A protein surface that mixes greasy and charged groups poses two chemical problems at once. A binder has to shield the hydrocarbon from water, and it has to do so without stranding the polar groups next door. This site on bacterial acyl carrier protein is such a surface, with methionine, valine and leucine exposed alongside glutamine and acidic side chains.

The target sequence is: MEEIYERLETIFRDVFDDDSLLVTSELTARDVEGWDSMMNVQLMLSVERAFNVHFSASQIASLGKVGDLAALIKRMT

The starting design, a helical minibinder of 74 residues, is: SIRDQVKAVRELVERERENGADAADAEYYIGIAEDGLAKLENDEDLSEDEREQIRSTIYDILDKAKRMLEELQQ

Folding the sequences together gives this model.
Amino acid sequence: MEEIYERLETIFRDVFDDDSLLVTSELTARDVEGWDSMMNVQLMLSVERAFNVHFSASQIASLGKVGDLAALIKRMT
Amino acid sequence: SIRDQVKAVRELVERERENGADAADAEYYIGIAEDGLAKLENDEDLSEDEREQIRSTIYDILDKAKRMLEELQQ
Repeated sequence: MEEIYERLETIFRDVFDDDSLLVTSELTARDVEGWDSMMNVQLMLSVERAFNVHFSASQIASLGKVGDLAALIKRMT
Repeated sequence: SIRDQVKAVRELVERERENGADAADAEYYIGIAEDGLAKLENDEDLSEDEREQIRSTIYDILDKAKRMLEELQQ
């Protein structure tokens, strides 16, 4: 789990162009400026590439916080 | 053009739905690409860096949607 969060933090910082962004299990779209639907898709595609996984639209829609994303990645890898 | 490519993928999604295929995931992606295209066409305040990011994201989305549709055709 720690490795997943470290890799997610690198991806998030790159996608949102914010090298100071901290990624925790409780981080949500409300906590990050500019995290709209298009940025969310960009983020999810970047995660898919980094972890070699593929998400369905229903899986993406069910994510409420980064902790949910990390758990999903863990189940699929 | 990017607009033509978005339109072409939208048409593929609609064709697969008319054939009875479950294209819900492809529909989700093409909808986001269409929103991005509308932003490119309507938002005069975007920087060139922002425009390129949106274009790149649209192209990635279109590739994803096309692969999903190809699997439905098989």

The binder meets the target with its second and third helices. Each round makes substitutions in the template, meaning the best design so far, and is judged against it. All structures and effects on binding here are computed, and none has been tested by experiment.

Round 1 combines Y29F in helix 2 with I54H in helix 3. The binder's Tyr29 rests on target Val41, and its Ile54 on target Met38. In the model, the change seems to help. Phe29 reaches target Ile60 as well as Val41, His54 stays on Met38, and binder Lys64 gains a hydrogen bond to the backbone of target Phe55. A ring without a hydroxyl may suit this greasy patch better, though either substitution could be responsible. Both enter the template.

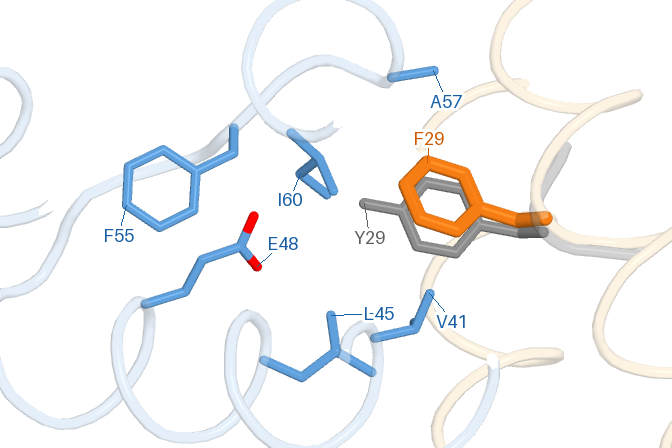
Y29F near target Val41 and Ile60, with the old side chain in gray, the new one in orange and target residues in blue. The close-ups each come from a single predicted structure, whose polar contacts are dashed; the description keeps to bonds found in a majority of the models.

Round 2 tries F29M and K64Q. Phe29 touches target Val41 and Ile60, while Lys64, in helix 3, lies against target Leu45, pairs with Glu48 and bonds to the Phe55 backbone. The computed verdict is that the pair seems to hurt binding. Met29 keeps only Val41, and Gln64 only Leu45. Losing the broad ring, the positive charge or both probably accounts for the drop.

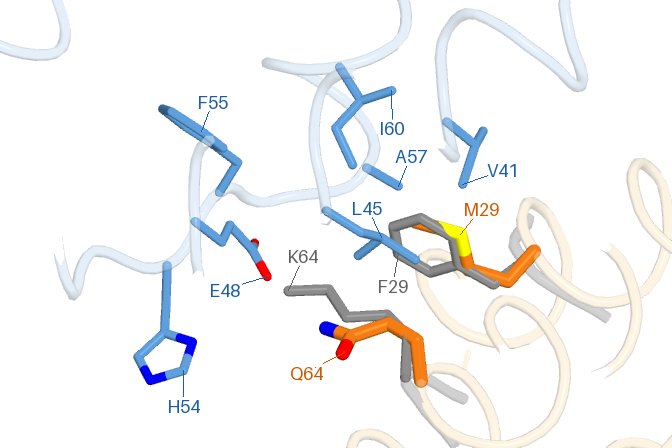
K64Q and F29M beside target Val41, Leu45, Glu48, Phe55 and Ile60.

Round 3 makes D25I and I61A. Asp25, in helix 2, touches target Ala57 and hydrogen-bonds to its backbone, and Ile61, in helix 3, sits on target Val41. Of the two designs, the template is predicted to be the far better binder. The variant cannot be placed reliably on the target, so its contacts are unknown. Plausibly, isoleucine forfeits the hydrogen bond and alanine leaves a hollow over Val41.

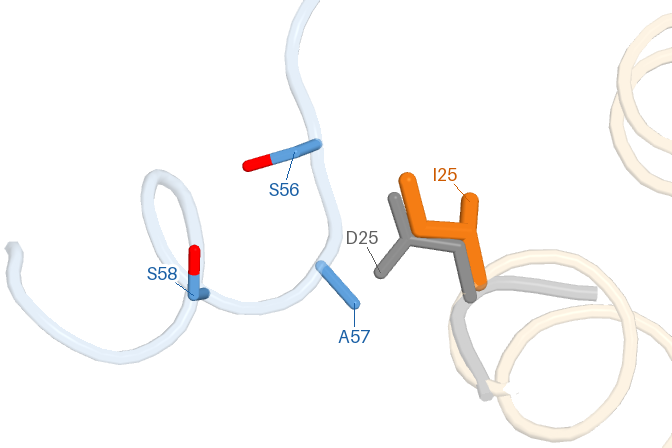
D25I, laid onto the template's pose, near target Ser56, Ala57 and Ser58.

Round 4 brings I2V in helix 1 and Q73H at the end of helix 3. Neither original residue has a lasting contact with the target. With these substitutions, predicted affinity rises. The new residues make no lasting contact either, and binder Asp25 loses its hydrogen bond to target Ala57, so the contacts do not explain the gain. Both substitutions are carried forward.

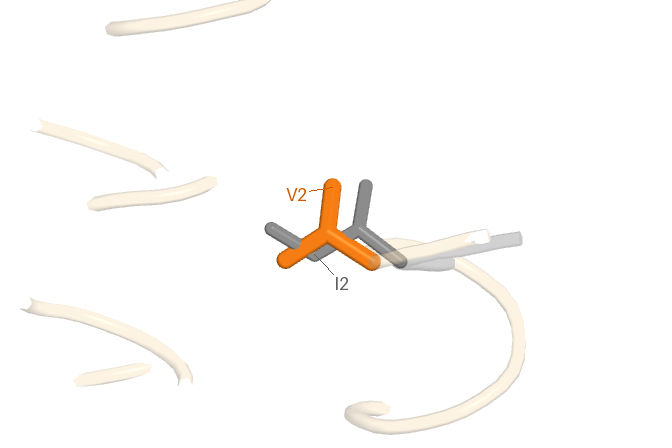
I2V, with no target residue close enough to draw.

Round 5 pairs D60N with the reversal H73Q. Asp60, in helix 3, only grazes target Leu45 and Arg49, and His73 has no regular partner. The pair appears to have no real effect on modelled binding, and the template stays. Asn60 hydrogen-bonds to target Gln42 and binder Ile61 reaches target Met38, but binder Thr57 loses its own bond to Gln42. One hydrogen bond may simply replace another.

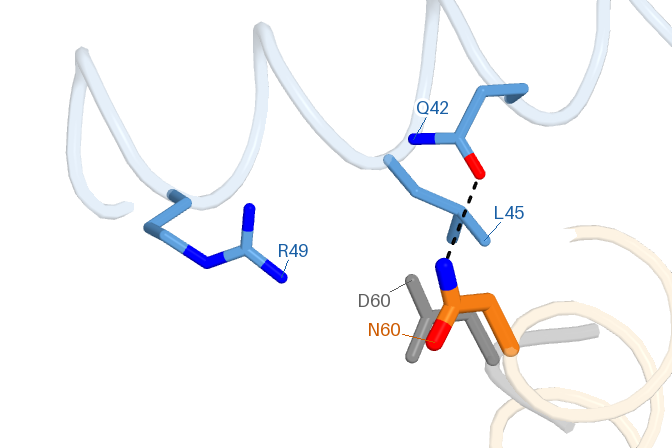
D60N among target Gln42, Leu45 and Arg49.

Round 6 changes two neighbors in helix 3 with Q53L and H54Q. Gln53 brushes target Gln42, and His54 leans on target Met38. The thing to know is that this leaves the predicted interaction about where it was, so neither is kept. Leu53 finds no steady partner, while Gln54 still covers Met38. These positions seem to allow some variety.

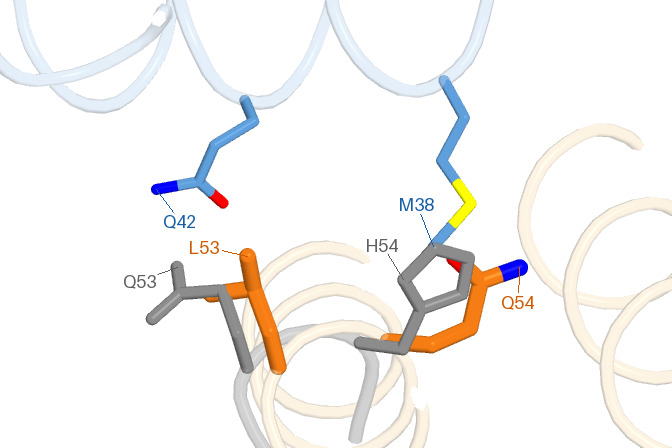
H54Q and Q53L beside target Met38 and Gln42.

Round 7 introduces R51N and K64E. Arg51, in helix 3, has no stable target contact, whereas Lys64 engages target Leu45, Glu48 and the Phe55 backbone. The change seems to hurt badly in the model. Glu64 still lies on Leu45, but both polar links are gone and its negative charge sits close to Glu48. Repulsion in place of attraction is the likely cause, and new helix 2 contacts around target Ser56 and Ala61 do not make up for it.

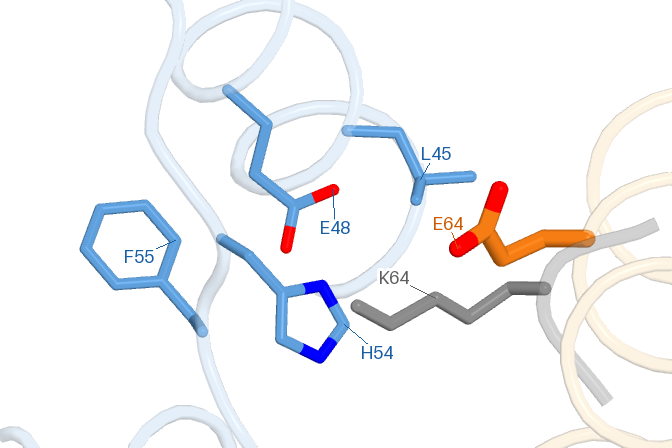
K64E near target Leu45, Glu48 and Phe55.

Round 8 tests G36Y in helix 2 and T57I in helix 3. Gly36 just skims target Met38, while Thr57 touches Met38 and hydrogen-bonds to target Gln42. The reading from the model is that binding suffers greatly. Tyr36 lies against Met38 and hydrogen-bonds to its backbone and to Gln42. However, Ile57 loses Met38 and the Gln42 bond, and a salt bridge from binder Lys39 to target Asp36 disappears. The added bulk may disturb the fit, despite the new contacts.

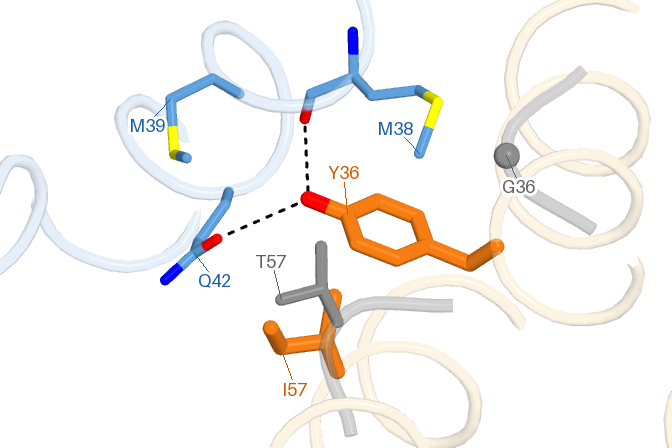
G36Y and T57I beside target Met38, Met39 and Gln42.

Round 9 makes H54F, at a contact with target Met38, and K64N, at the lysine that pairs with target Glu48. Between template and variant, the expected better binder is the template, by a wide margin. Phe54 keeps Met38, but Asn64 holds only target Leu45. A short, neutral amide cannot form the salt bridge and here misses the target's Phe55 backbone too, which probably explains much of the loss.

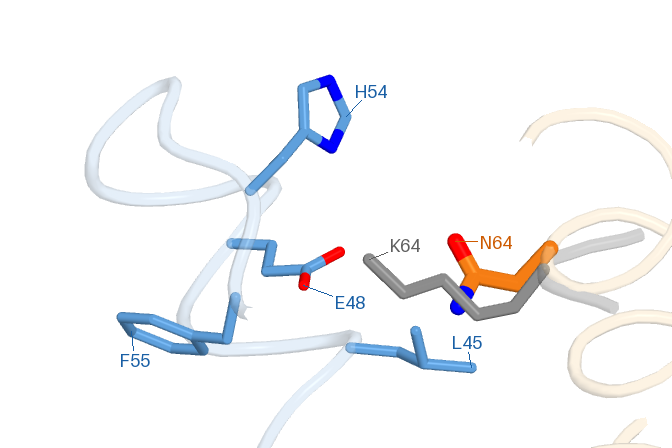
K64N near target Leu45, Glu48 and Phe55.

Round 10 combines F29V and I58M. In the template, Phe29 spans target Val41, Ala57 and Ile60, and Ile58, in helix 3, hardly reaches target Met38. With this pair, computed affinity falls steeply. Met58 remains marginal, Val29 has no persistent target contact, and binder Lys39 loses its salt bridge. Valine seems too short to cross the space the ring fills.

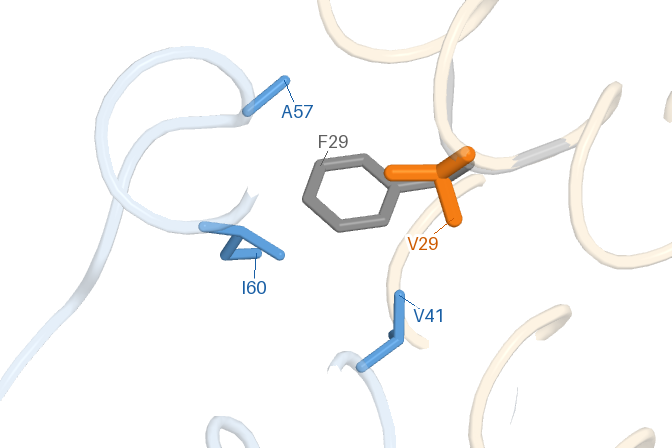
F29V facing target Val41, Ala57 and Ile60.

Round 11 tries K39A and I61H. Lys39, in helix 2, pairs with target Asp36, and Ile61 covers target Val41. Together the substitutions appear to impair predicted binding severely. No dependable arrangement of the complex emerges, so any explanation rests on chemistry alone. Alanine gives up a charge pair, and histidine brings a polar ring to a spot that probably prefers hydrocarbon.

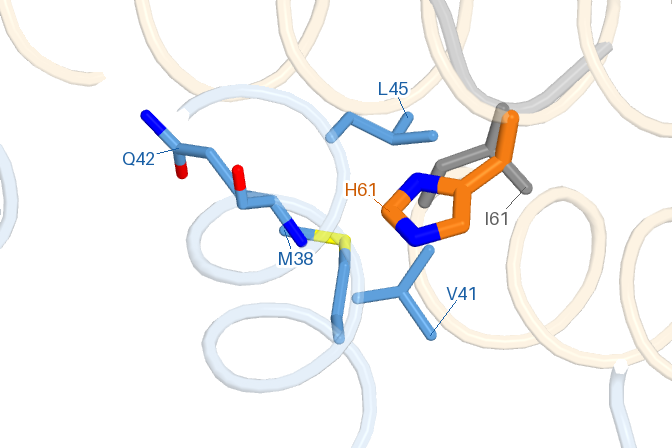
I61H, laid onto the template's pose, near target Met38, Val41, Gln42 and Leu45.

Round 12 joins F29L with K64E, replacing the ring on target Val41, Ala57 and Ile60 and the lysine at target Glu48. The main point is that the modelled interaction weakens sharply. Leu29 reaches only Val41, Glu64 sets a like charge beside Glu48, and binder Lys39 parts from target Asp36. Poorer packing and charge repulsion may both contribute.

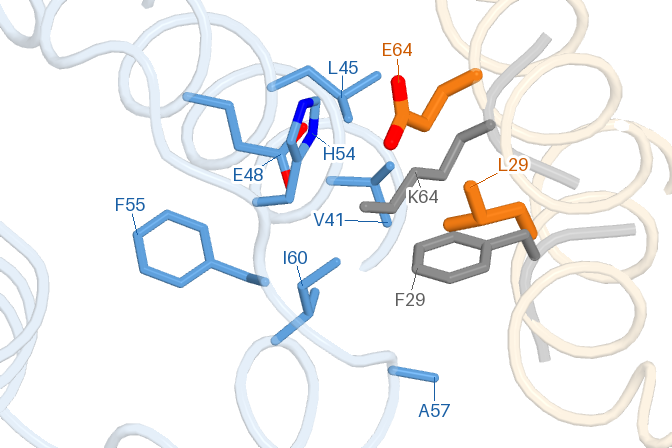
K64E and F29L with target Val41, Leu45, Glu48, Ala57 and Ile60.

Round 13 makes T57V and D60N. Thr57 lies against target Met38 and Gln42 and hydrogen-bonds to the latter, while Asp60 sits at the fringe of target Leu45 and Arg49. This change seems to help predicted binding, and both substitutions join the template. Val57 keeps threonine's packing, Asn60 supplies the bond to Gln42, and binder Ile61 gains Met38. Valine is shaped much like threonine but has no hydroxyl to satisfy, which may be an advantage once asparagine serves Gln42. That would fit the neutral result of round 5, although neither substitution is tested alone.

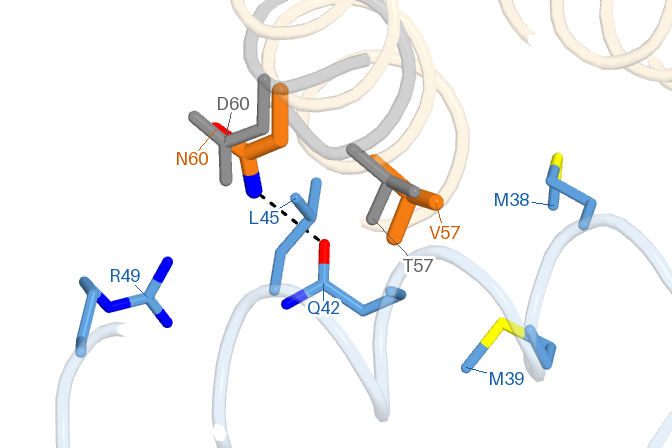
T57V and D60N beside target Met38, Gln42, Leu45 and Arg49.

Round 14 alters adjacent rings in helix 2 with Y28W and F29L. Tyr28 touches target Ala57, and Phe29 covers target Val41, Ala57 and Ile60. Of the two designs, the model strongly prefers the template. Trp28 spreads across all of those residues and target Ala61, while Leu29 retreats to Val41. A large ring next door apparently cannot stand in for phenylalanine at position 29, or else it brings a cost of its own.

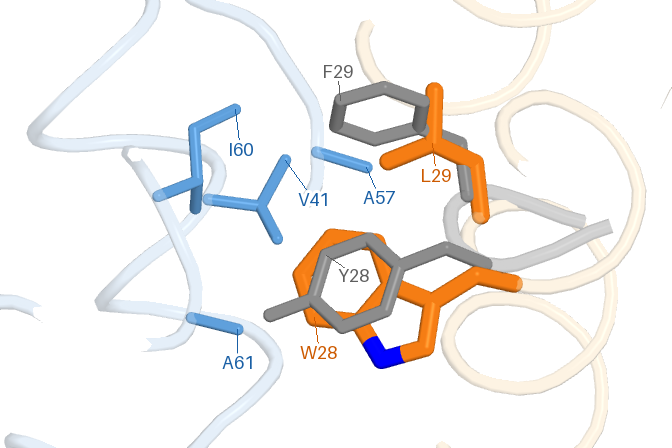
Y28W and F29L facing target Val41, Ala57, Ile60 and Ala61.

Round 15 brings I32Q and K39E, both in helix 2. Ile32 sits on target Met38 and Val41, and Lys39 bridges to target Asp36. With these, expected affinity falls. Gln32 keeps Val41 and hydrogen-bonds to target Ser37 but lets go of Met38, and Glu39 puts negative charge near Asp36. The new bond probably cannot pay for the lost packing and reversed charge.

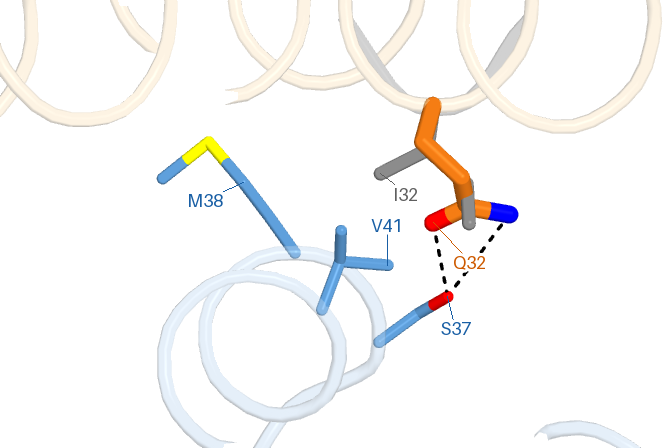
I32Q near target Ser37, Met38 and Val41.

Round 16 tests D25S and Y28R, at two binder residues that both rest on target Ala57. The pair appears to impair computed binding greatly. Ser25 only brushes Ala57, Arg28 scarcely reaches target Ala61, and binder Ile32 trades target Val41 for Ser37. Although binder Met68 picks up Ala57, helix 2 seems less well seated.

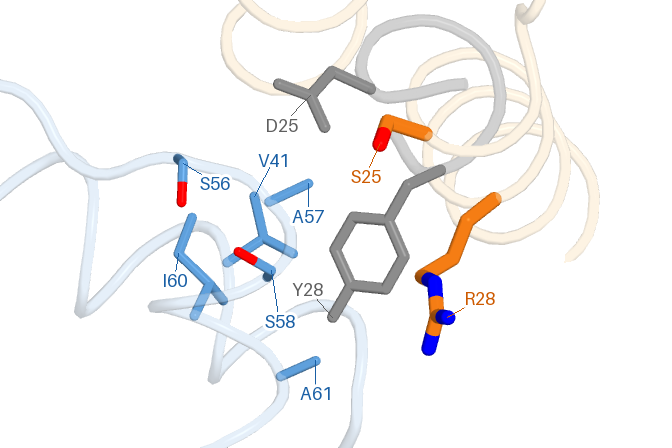
Y28R and D25S around target Val41, Ser56, Ala57 and Ala61.

Round 17 pairs D25R with F29A. Asp25 touches target Ala57, which Phe29 also covers along with target Val41 and Ile60. What matters here is that the predicted interaction becomes far weaker. The model finds no convincing placement for the variant, leaving no contacts to inspect. Removing the ring is a plausible cause, given the other replacements of Phe29, but the long, positive arginine may also interfere.

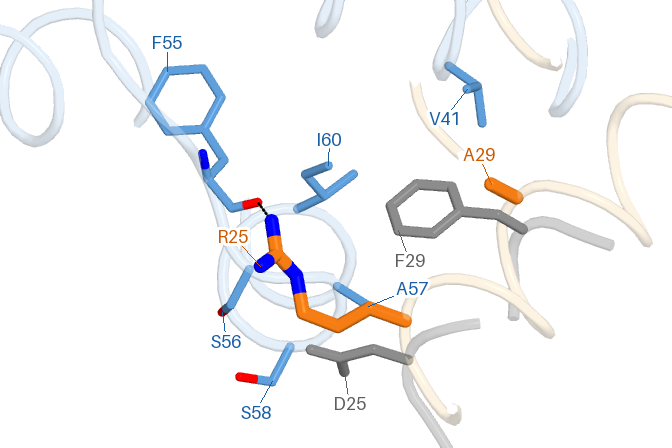
D25R and F29A, laid onto the template's pose, near target Val41, Ser56, Ala57 and Ile60.

Round 18 makes G31K and K64E. Gly31, in helix 2, has no regular target contact, while Lys64 still links to target Glu48 and the Phe55 backbone. By the model's estimate, the change hurts a great deal. Lys31 finds no partner, and Glu64 again faces Glu48. A positive charge added elsewhere does not rescue the design, which suggests that the charge has to be in the right place.

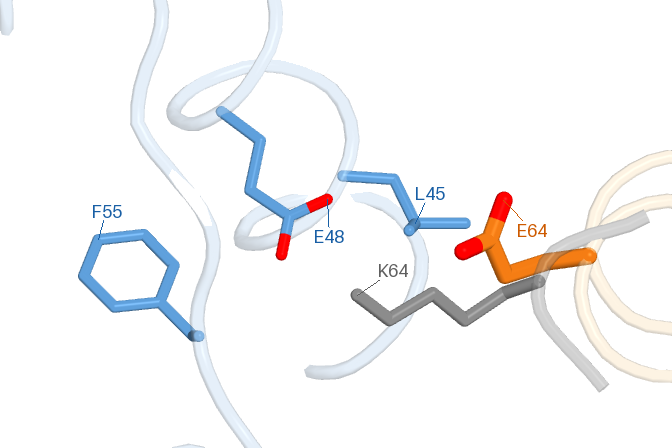
K64E beside target Leu45, Glu48 and Phe55.

Round 19 tries Y28E and H54M, where binder Tyr28 rests on target Ala57 and binder His54 on target Met38. The computed verdict is that binding seems to suffer heavily. Glu28 and Met54 keep those same partners, so the contacts offer no explanation. One possibility is that glutamate is costly to pull out of water and set against a nonpolar surface.

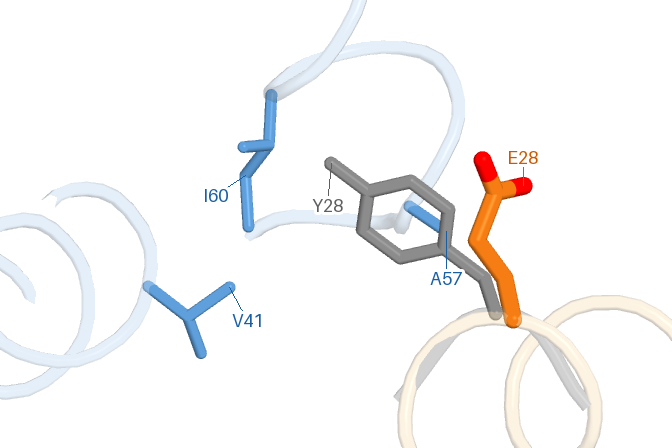
Y28E near target Val41, Ala57 and Ile60.

The best design overall is the template from round 13. It carries I2V, Y29F, I54H, T57V, D60N and Q73H, has a confidently modelled interface, and is predicted to bind far better than the starting design.

Its sequence is: SVRDQVKAVRELVERERENGADAADAEYFIGIAEDGLAKLENDEDLSEDEREQHRSVIYNILDKAKRMLEELHQ

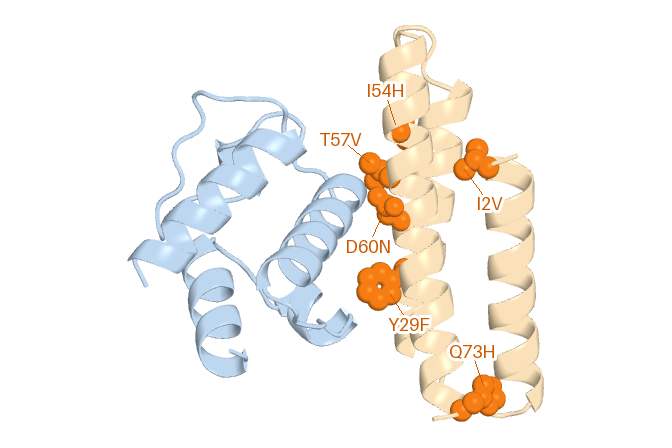
The final complex, with the target in pale blue, the binder in pale orange and side chains that differ from the start as orange spheres.

For this target, the predictions favor a close-fitting nonpolar center. On the binder, that means phenylalanine at 29 over target Val41, Ala57 and Ile60, and isoleucines at 32 and 61 over target Met38 and Val41. A compact valine at 57 does well alongside an asparagine at 60 that hydrogen-bonds to target Gln42. Binder Asp25 and Tyr28 are best kept against target Ala57, while position 54 reaches Met38 with several kinds of side chain.

Around that center, the predictions favor positive charges matched to the target's acids: binder Lys39 for Asp36, and binder Lys64 for Glu48 and the Phe55 backbone. Because substitutions come in pairs, the evidence is firmest where a pattern repeats, at positions 29 and 64. The modelled results argue against smaller, nonaromatic residues at 29, neutral or acidic ones at 64, an acid at 39, charge at 28, small or polar residues at 61, and extra bulk at 36 and 57 together.